The binder covers a surface formed mainly by one helix of its target, a bacterial DUF3842 family protein, together with neighbouring loops, a short stretch of strand and the edge of a second helix. Small side chains and leucines line this surface, with basic residues to one side.

Target sequence: MKIAVIDGQGGGIGKALVDAVRSAHSNGFFGQEAIELYALGTNALATSLMLRSGANYGATGENAILINAPKMDIIMGPIGIISANALLGELTPKMAEAISSAEAAKILIPIHKCNITVAGVVPKALGGYIEDAIDYVKSKMA

Starting sequence of the 92-residue minibinder: MTKEEKIALKEKLKAEGASEESLQKIFRLFNYGVESISYDKEKDLLTVKLYDSVDKEDMKLMAISFKLDAELNGYKLDNVKIKTSENEVLVQ

Backbone model:
Amino acid sequence: MKIAVIDGQGGGIGKALVDAVRSAHSNGFFGQEAIELYALGTNALATSLMLRSGANYGATGENAILINAPKMDIIMGPIGIISANALLGELTPKMAEAISSAEAAKILIPIHKCNITVAGVVPKALGGYIEDAIDYVKSKMA
Amino acid sequence: MTKEEKIALKEKLKAEGASEESLQKIFRLFNYGVESISYDKEKDLLTVKLYDSVDKEDMKLMAISFKLDAELNGYKLDNVKIKTSENEVLVQ
């Protein structure tokens, strides 16, 4: 299973997602599923943190995201990664198009800072959203 | 990186002697200048290759930036190598 974590700015959400996926995998939560974890940062600082947290591969920038997004089974990150010009402009319209158009399941962390409100979402600390995201990853392994 | 985290990193880099010009250049390179990036867990080594030539002073500031950013996020990153087609720097 190929999982991409896409993030930008400081990479904090991406770092937390990579750490959680790696930890859940190491603890047997995903059973015998093989995971290739791709860190795709809009900037190199974000990519570096995700690599340090345990991603298998890292790549940075628009072309990296455009080339890799179509190859993934799951794409994770802050909800802004599907919104053109999000992440203070680091997420280009081409990046948003490639991510949103990919066949991969999108498991997105709802952050209010992007002027996006998801109706029906119960507000949580980041850790709670990360736990929910890990459950969704497992649900895709049926 | 939050706005606050970016400000903190820039202030730490200024304490390391970075000019405002160098800060603007290296932050642009983080976004657009990186050709490849990899991490070797056994050596705790981050390797970053840039598309274009960059003077060694700015390459050292980039390497320090990766180390400082890791520290701000609760990690220690021992070794950072920045490479161009013409030269490389290693910061430990």

All structures and all changes in binding described here are computed rather than measured. Each variant is made from, and compared with, the parent sequence, meaning the best design up to that point.

## F30A

For this binder, F30A is predicted to hinder binding severely. In the parent sequence, F30 lies in the binder's second helix, rests against target L45 and shares a backbone hydrogen bond with target A44. With alanine, the binder has no reliable placement on the target, perhaps because a methyl group supplies too little nonpolar surface.

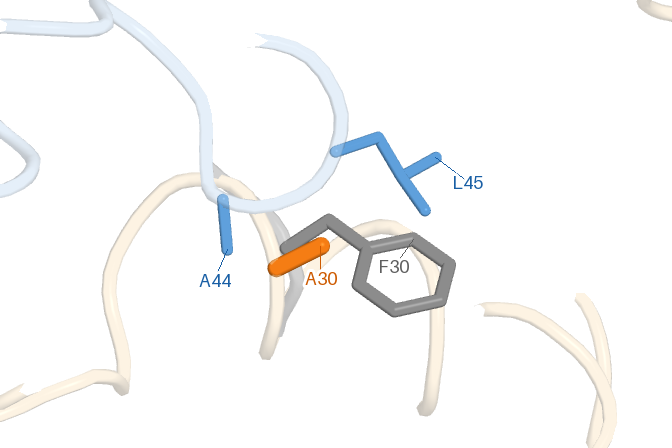
F30A is shown with the old side chain in gray, the new one in orange, and target A44 and L45 in blue. Here and below, any dashes link polar atoms that lie close in one sampled model; the description keeps to bonds found in a majority of the models.

## F30Y

The F30Y variant's predicted affinity sinks far below that of the parent sequence. Tyrosine keeps the ring that meets target L45 and adds only a hydroxyl, yet the bound arrangement becomes uncertain. The site may lack either room or a hydrogen-bonding partner for that group.

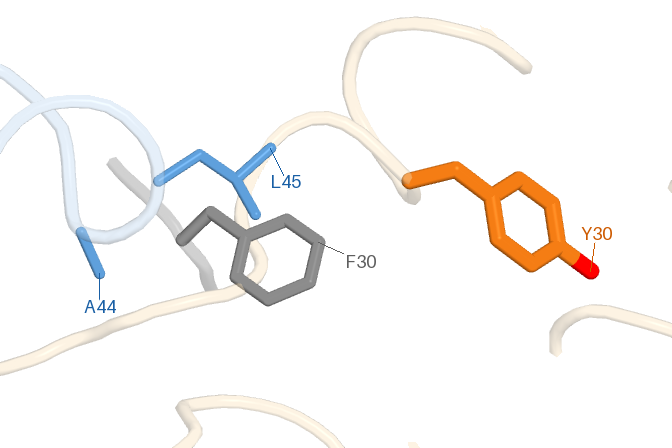
F30Y is overlaid on the parent's pose beside target A44 and L45.

## F30V and Y75E

The computed outcome for F30V with Y75E, relative to the parent sequence, is a large loss. Binder Y75, a loop residue, originally lies against target K15, L49 and R52 and hydrogen bonds to S53. The variant removes two aromatic side chains from the interface at once and yields no dependable complex, so this comparison cannot assign the loss to either mutation.

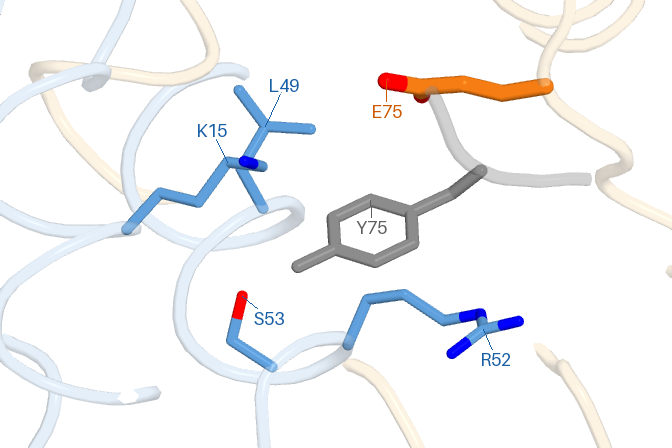
Y75E is superimposed on the parent's pose near target K15, L49, R52 and S53.

## L46E

With L46E, modelled binding to the target drops sharply. L46, on the binder's second strand, contacts target S48 in the parent sequence, whereas the variant has no well-defined binding mode. A plausible cause is the cost of removing water from a carboxylate in a space suited to hydrocarbon.

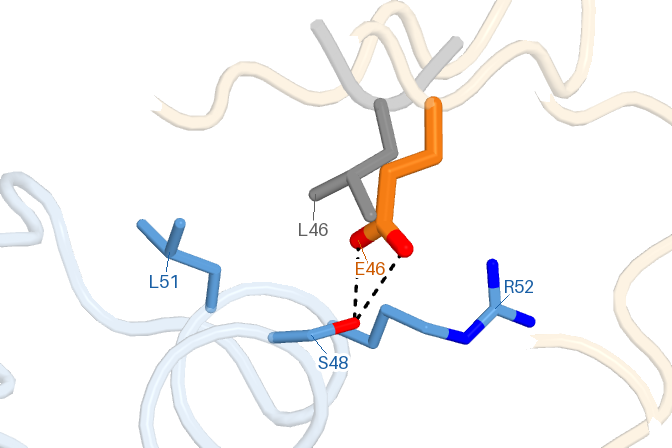
L46E appears with target S48, L51 and R52.

## F30V and S65L

Together, F30V and S65L are predicted to help binding. Binder V30 keeps the backbone hydrogen bond to target A44 and fits against N43, A44 and L45. In the binder's third helix, S65 only grazes target L45, whereas L65 packs against it. Binder M1 meanwhile loses its backbone hydrogen bond to target Q9 and its contact with G10.

Better enclosure of target L45 could explain the gain, although this variant does not separate the two contributions. Both mutations are carried forward into the new parent sequence.

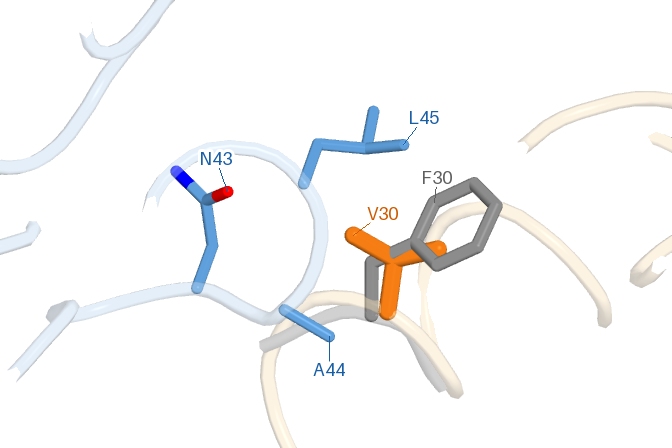
F30V is shown beside target N43, A44 and L45.

## Y39F and Y75K

The affinity of the variant with Y39F and Y75K is expected to fall far below the parent's. On the binder's first strand, F39 still meets target L51 and R52 but lacks the hydroxyl for tyrosine's hydrogen bond to R52. Binder K75 gives up the contacts of Y75 and scarcely reaches target R52, although binder L77 now lies against that arginine. Lysine may be repelled by target K15 and R52, but either mutation could contribute to the loss.

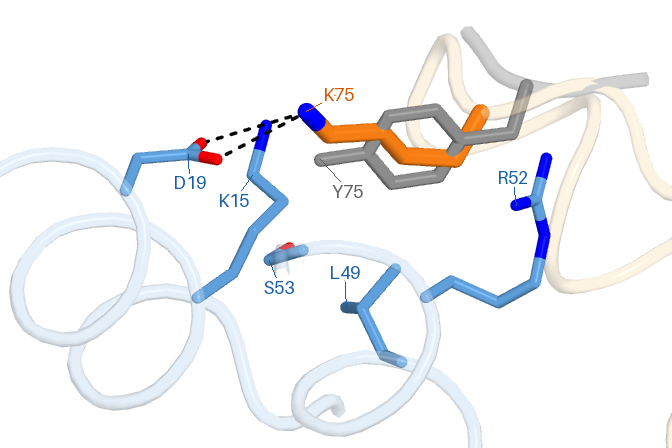
Y75K appears among target K15, D19, L49, R52 and S53.

## V30D

Against the parent sequence, the predicted result of V30D is a heavy loss. Binder V30 sits against target N43, A44 and L45, and with aspartate the binder can no longer be placed with confidence. The two side chains are similar in size, which suggests that charge is poorly tolerated here.

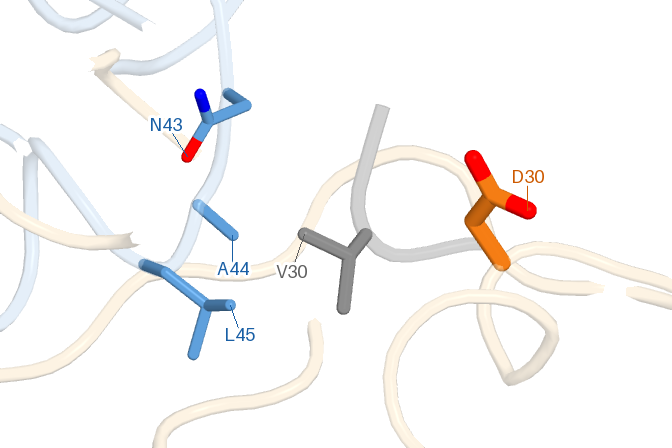
V30D is laid onto the parent's pose next to target N43, A44 and L45.

## V30W and K76R

When V30W and K76R are introduced, binding falls steeply in the model, and no trustworthy complex emerges. Binder K76 hydrogen bonds to target R52 through its backbone, which arginine could in principle also do. Tryptophan, by contrast, may crowd the space that valine occupies beside target A44 and L45. It is the likelier cause, though the mutations are not tested apart.

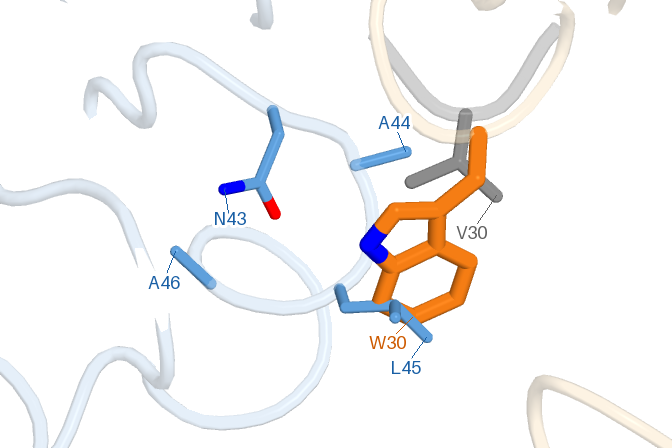
V30W is overlaid on the parent's pose with target N43, A44, L45 and A46.

## F66I and N73R

The pair F66I and N73R is predicted to hinder binding greatly. Both positions lie in the binder's third helix, where F66 covers target A44, L45 and S48, and N73 touches target L49. The variant's placement is uncertain. Isoleucine may fail to replace the broad ring, and arginine may bring unwelcome positive charge near target K15, but the effects cannot be disentangled.

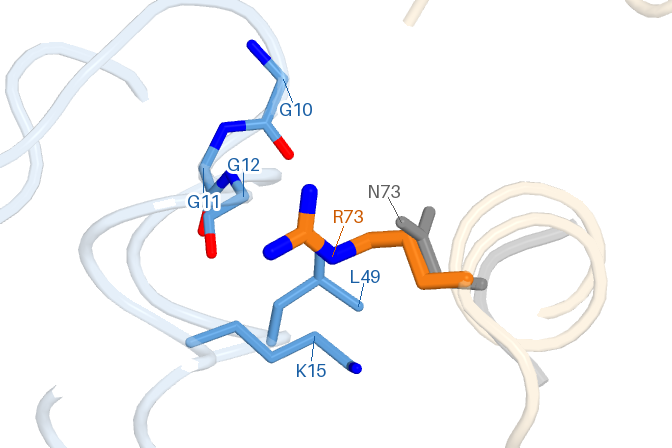
N73R is superimposed on the parent's pose near target G10, G11, G12, K15 and L49.

## D44L and K76A

With D44L and K76A, computed affinity sinks far beneath that of the parent sequence. D44, on the binder's second strand, forms a salt bridge with target R52, whereas L44 makes no lasting target contact. Binder A76 only brushes R52, and the backbone hydrogen bond made by K76 is gone. Since alanine has the same backbone groups, the loop has presumably shifted. Loosening both holds on one arginine may account for the loss.

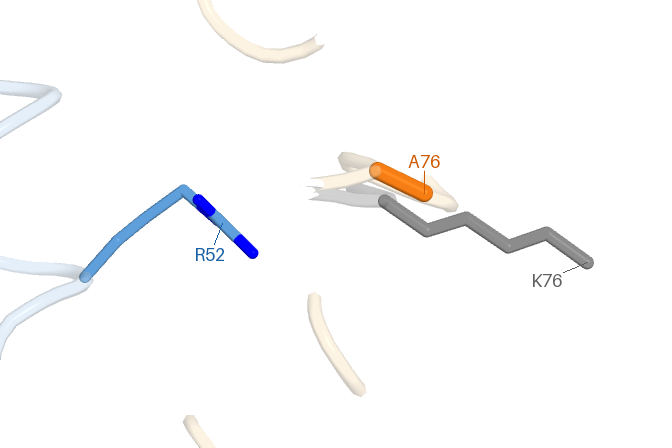
K76A is shown with target R52.

## F66Y

The modelled outcome for F66Y, compared with the parent sequence, is a large loss. The ring of binder F66 spans target A44, L45 and S48, and adding a hydroxyl leaves no convincing bound structure. The ring probably occupies a close-fitting pocket with little allowance for an extra polar group.

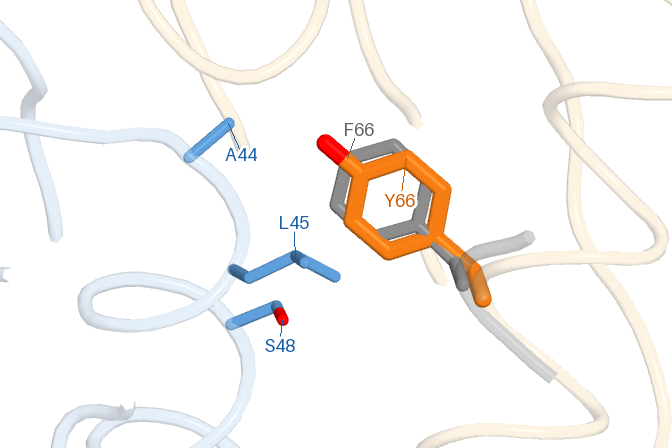
F66Y appears beside target A44, L45 and S48.

## Y39L

With Y39L, predicted binding drops. Binder L39 preserves the packing against target L51 and R52 but cannot make tyrosine's hydrogen bond to R52. The missing bond, the smaller surface or both may be responsible, while the surviving contacts may explain why the loss is moderate.

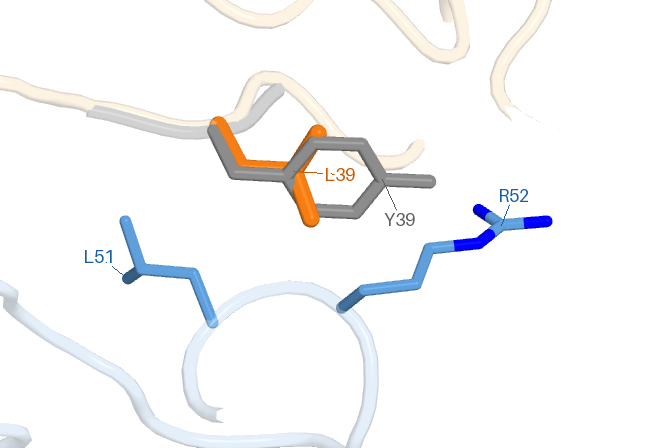
Y39L is shown next to target L51 and R52.

## Y75E

For this binder, Y75E is predicted to help binding greatly. Binder E75 gives up tyrosine's packing against target K15 and L49 and its hydrogen bond to S53, but forms salt bridges with both K15 and R52 while still lying against R52. Binder L77 also gains contact with target R52, whereas binder Y39 loses its hydrogen bond and D44 its salt bridge to that residue. A carboxylate between two basic side chains appears to outweigh these losses, and Y75E joins the parent sequence.

This design differs from the poorly ranked variant with F30V and Y75E only by S65L. Leucine at binder position 65 therefore matters greatly in this background, possibly because it secures the nonpolar core on which the salt bridges depend.

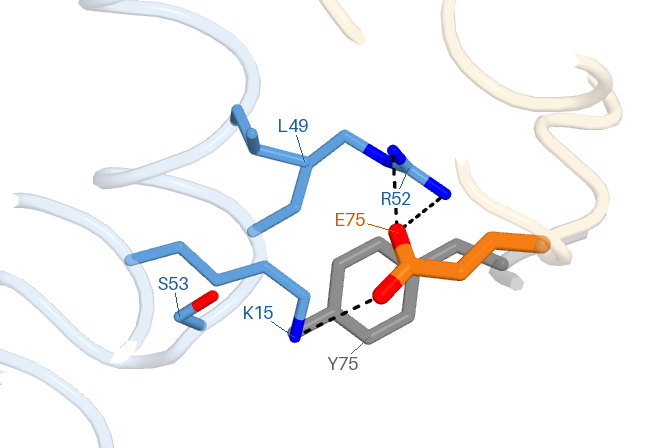
Y75E appears with target K15, L49, R52 and S53.

## L46Y

The L46Y variant's expected affinity falls far below that of the new parent sequence. Binder L46 rests against target S48, and tyrosine leaves the binding mode unresolved. Taken with L46E, this suggests a confined nonpolar site that accommodates neither charge nor a larger, polar-tipped ring.

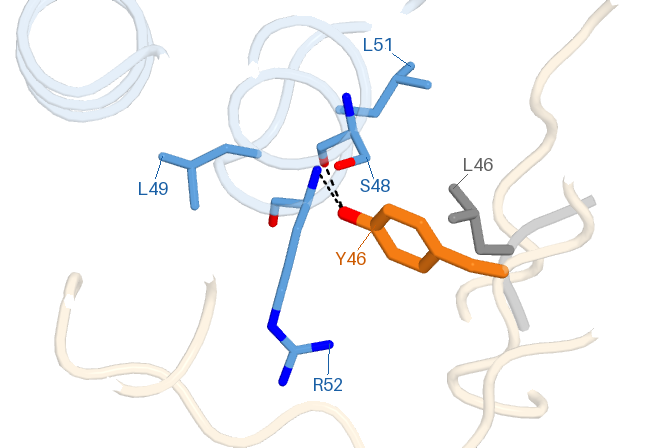
L46Y is shown among target S48, L49, L51 and R52.

## E5S and L65I

Relative to the parent sequence, E5S with L65I gives a large predicted loss. E5, in the binder's first helix, has only a glancing contact with target G10, and S5 has no persistent one. Binder I65 still meets target L45, as leucine does. These small differences do not explain the outcome. Both replacements favor helices less than the original residues do, which might contribute.

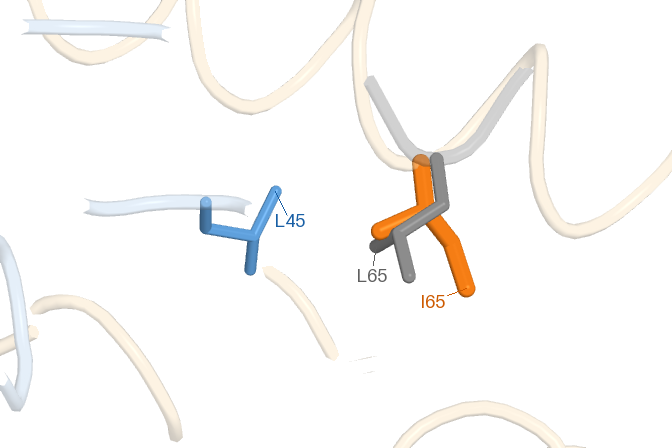
L65I appears beside target L45.

## V30P

On introducing V30P, computed binding drops markedly. Binder P30 keeps no stable contact with the target, losing both the packing against N43, A44 and L45 and the backbone hydrogen bond to A44. Proline's constrained ring probably distorts this part of the binder's second helix.

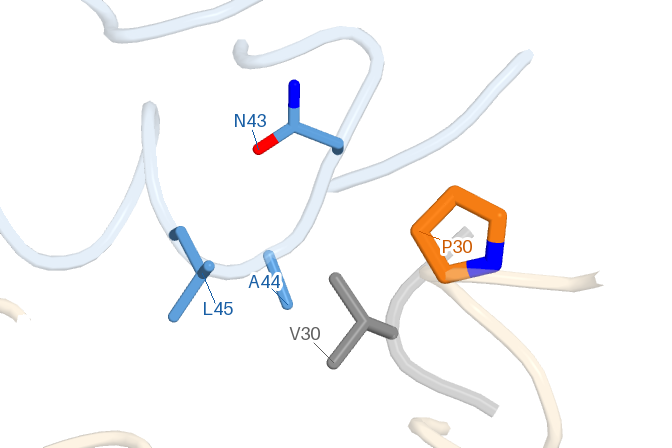
V30P is shown with target N43, A44 and L45.

## M1T

For this binder, M1T is predicted to be roughly binding-neutral. The binder's terminal M1 touches target Q9 and L45, whereas T1 makes no sustained contact. Those interactions seem to contribute little, as is common at a flexible chain end. The parent sequence keeps M1.

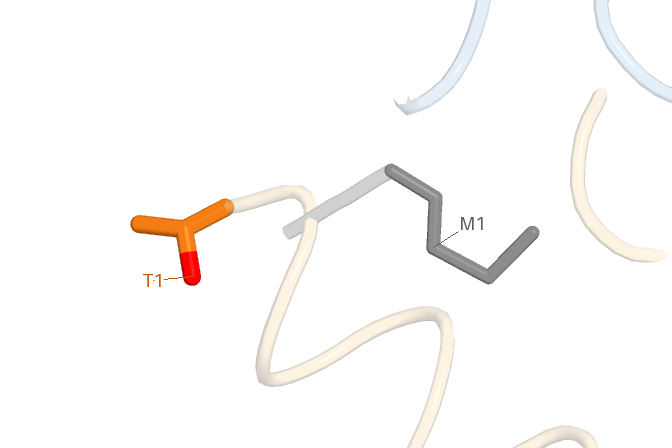
M1T is shown with the parent binder laid onto the variant's pose and no target residue near enough to draw.

## L9K

The L9K variant's predicted affinity sinks far below the parent's. At this position in the binder's first helix, leucine and lysine alike make only marginal contact with target L45, so the contacts offer no explanation. Lysine may instead disturb the binder's own hydrophobic packing.

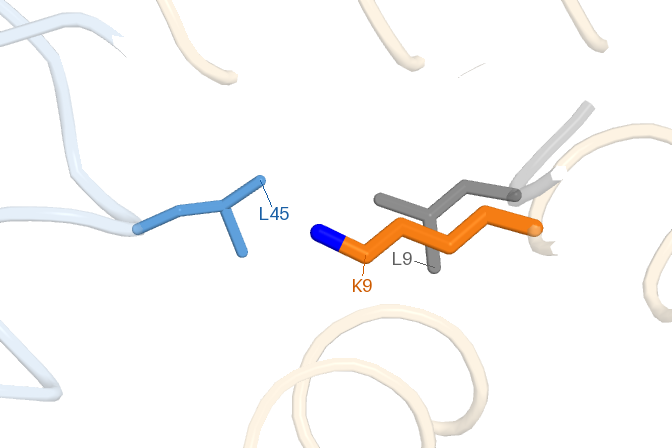
L9K appears near target L45.

## The resulting design and the target's preferences

The best design overall carries F30V, S65L and Y75E, and its predicted binding is far better than that of the starting design.

Final sequence: MTKEEKIALKEKLKAEGASEESLQKIFRLVNYGVESISYDKEKDLLTVKLYDSVDKEDMKLMAILFKLDAELNGEKLDNVKIKTSENEVLVQ

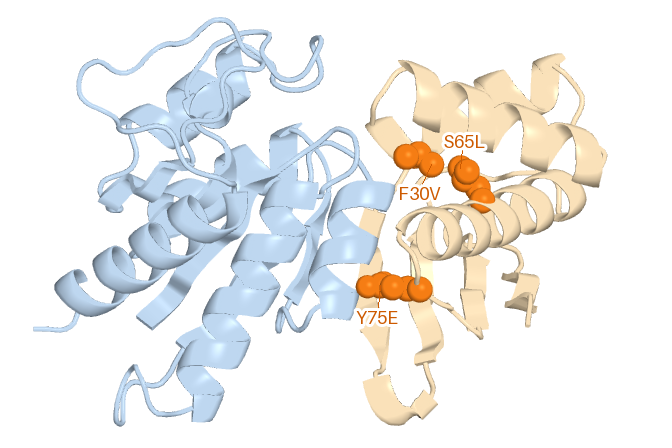
The final complex is shown with the target in pale blue, the binder in pale orange, and the side chains that differ from the start as orange spheres.

The predictions favor a closely fitted nonpolar surface around target A44, L45 and S48, supplied by binder V30, L46, L65 and F66. Valine at position 30 keeps the backbone hydrogen bond to target A44, but is favored only in designs that also carry L65. Position 46 prefers leucine and position 66 phenylalanine among the residues tried. Binder V34, I37, D69 and N73 extend the interface, although none is varied on its own.

At the basic edge formed by target K15 and R52, the predictions favor glutamate at binder position 75, provided that L65 is in place. Binder Y39 is preferred to leucine against target L51 and R52, and the binder loop holds R52 through the backbone of K76 and the side chain of L77.

The binder changes to avoid, on this computed evidence, are alanine, aspartate, proline or tyrosine at position 30, glutamate or tyrosine at 46, tyrosine at 66, and lysine at 9. Tryptophan at 30 and positive charge at 73 or 75 also look unfavorable, though each is seen only alongside a second mutation.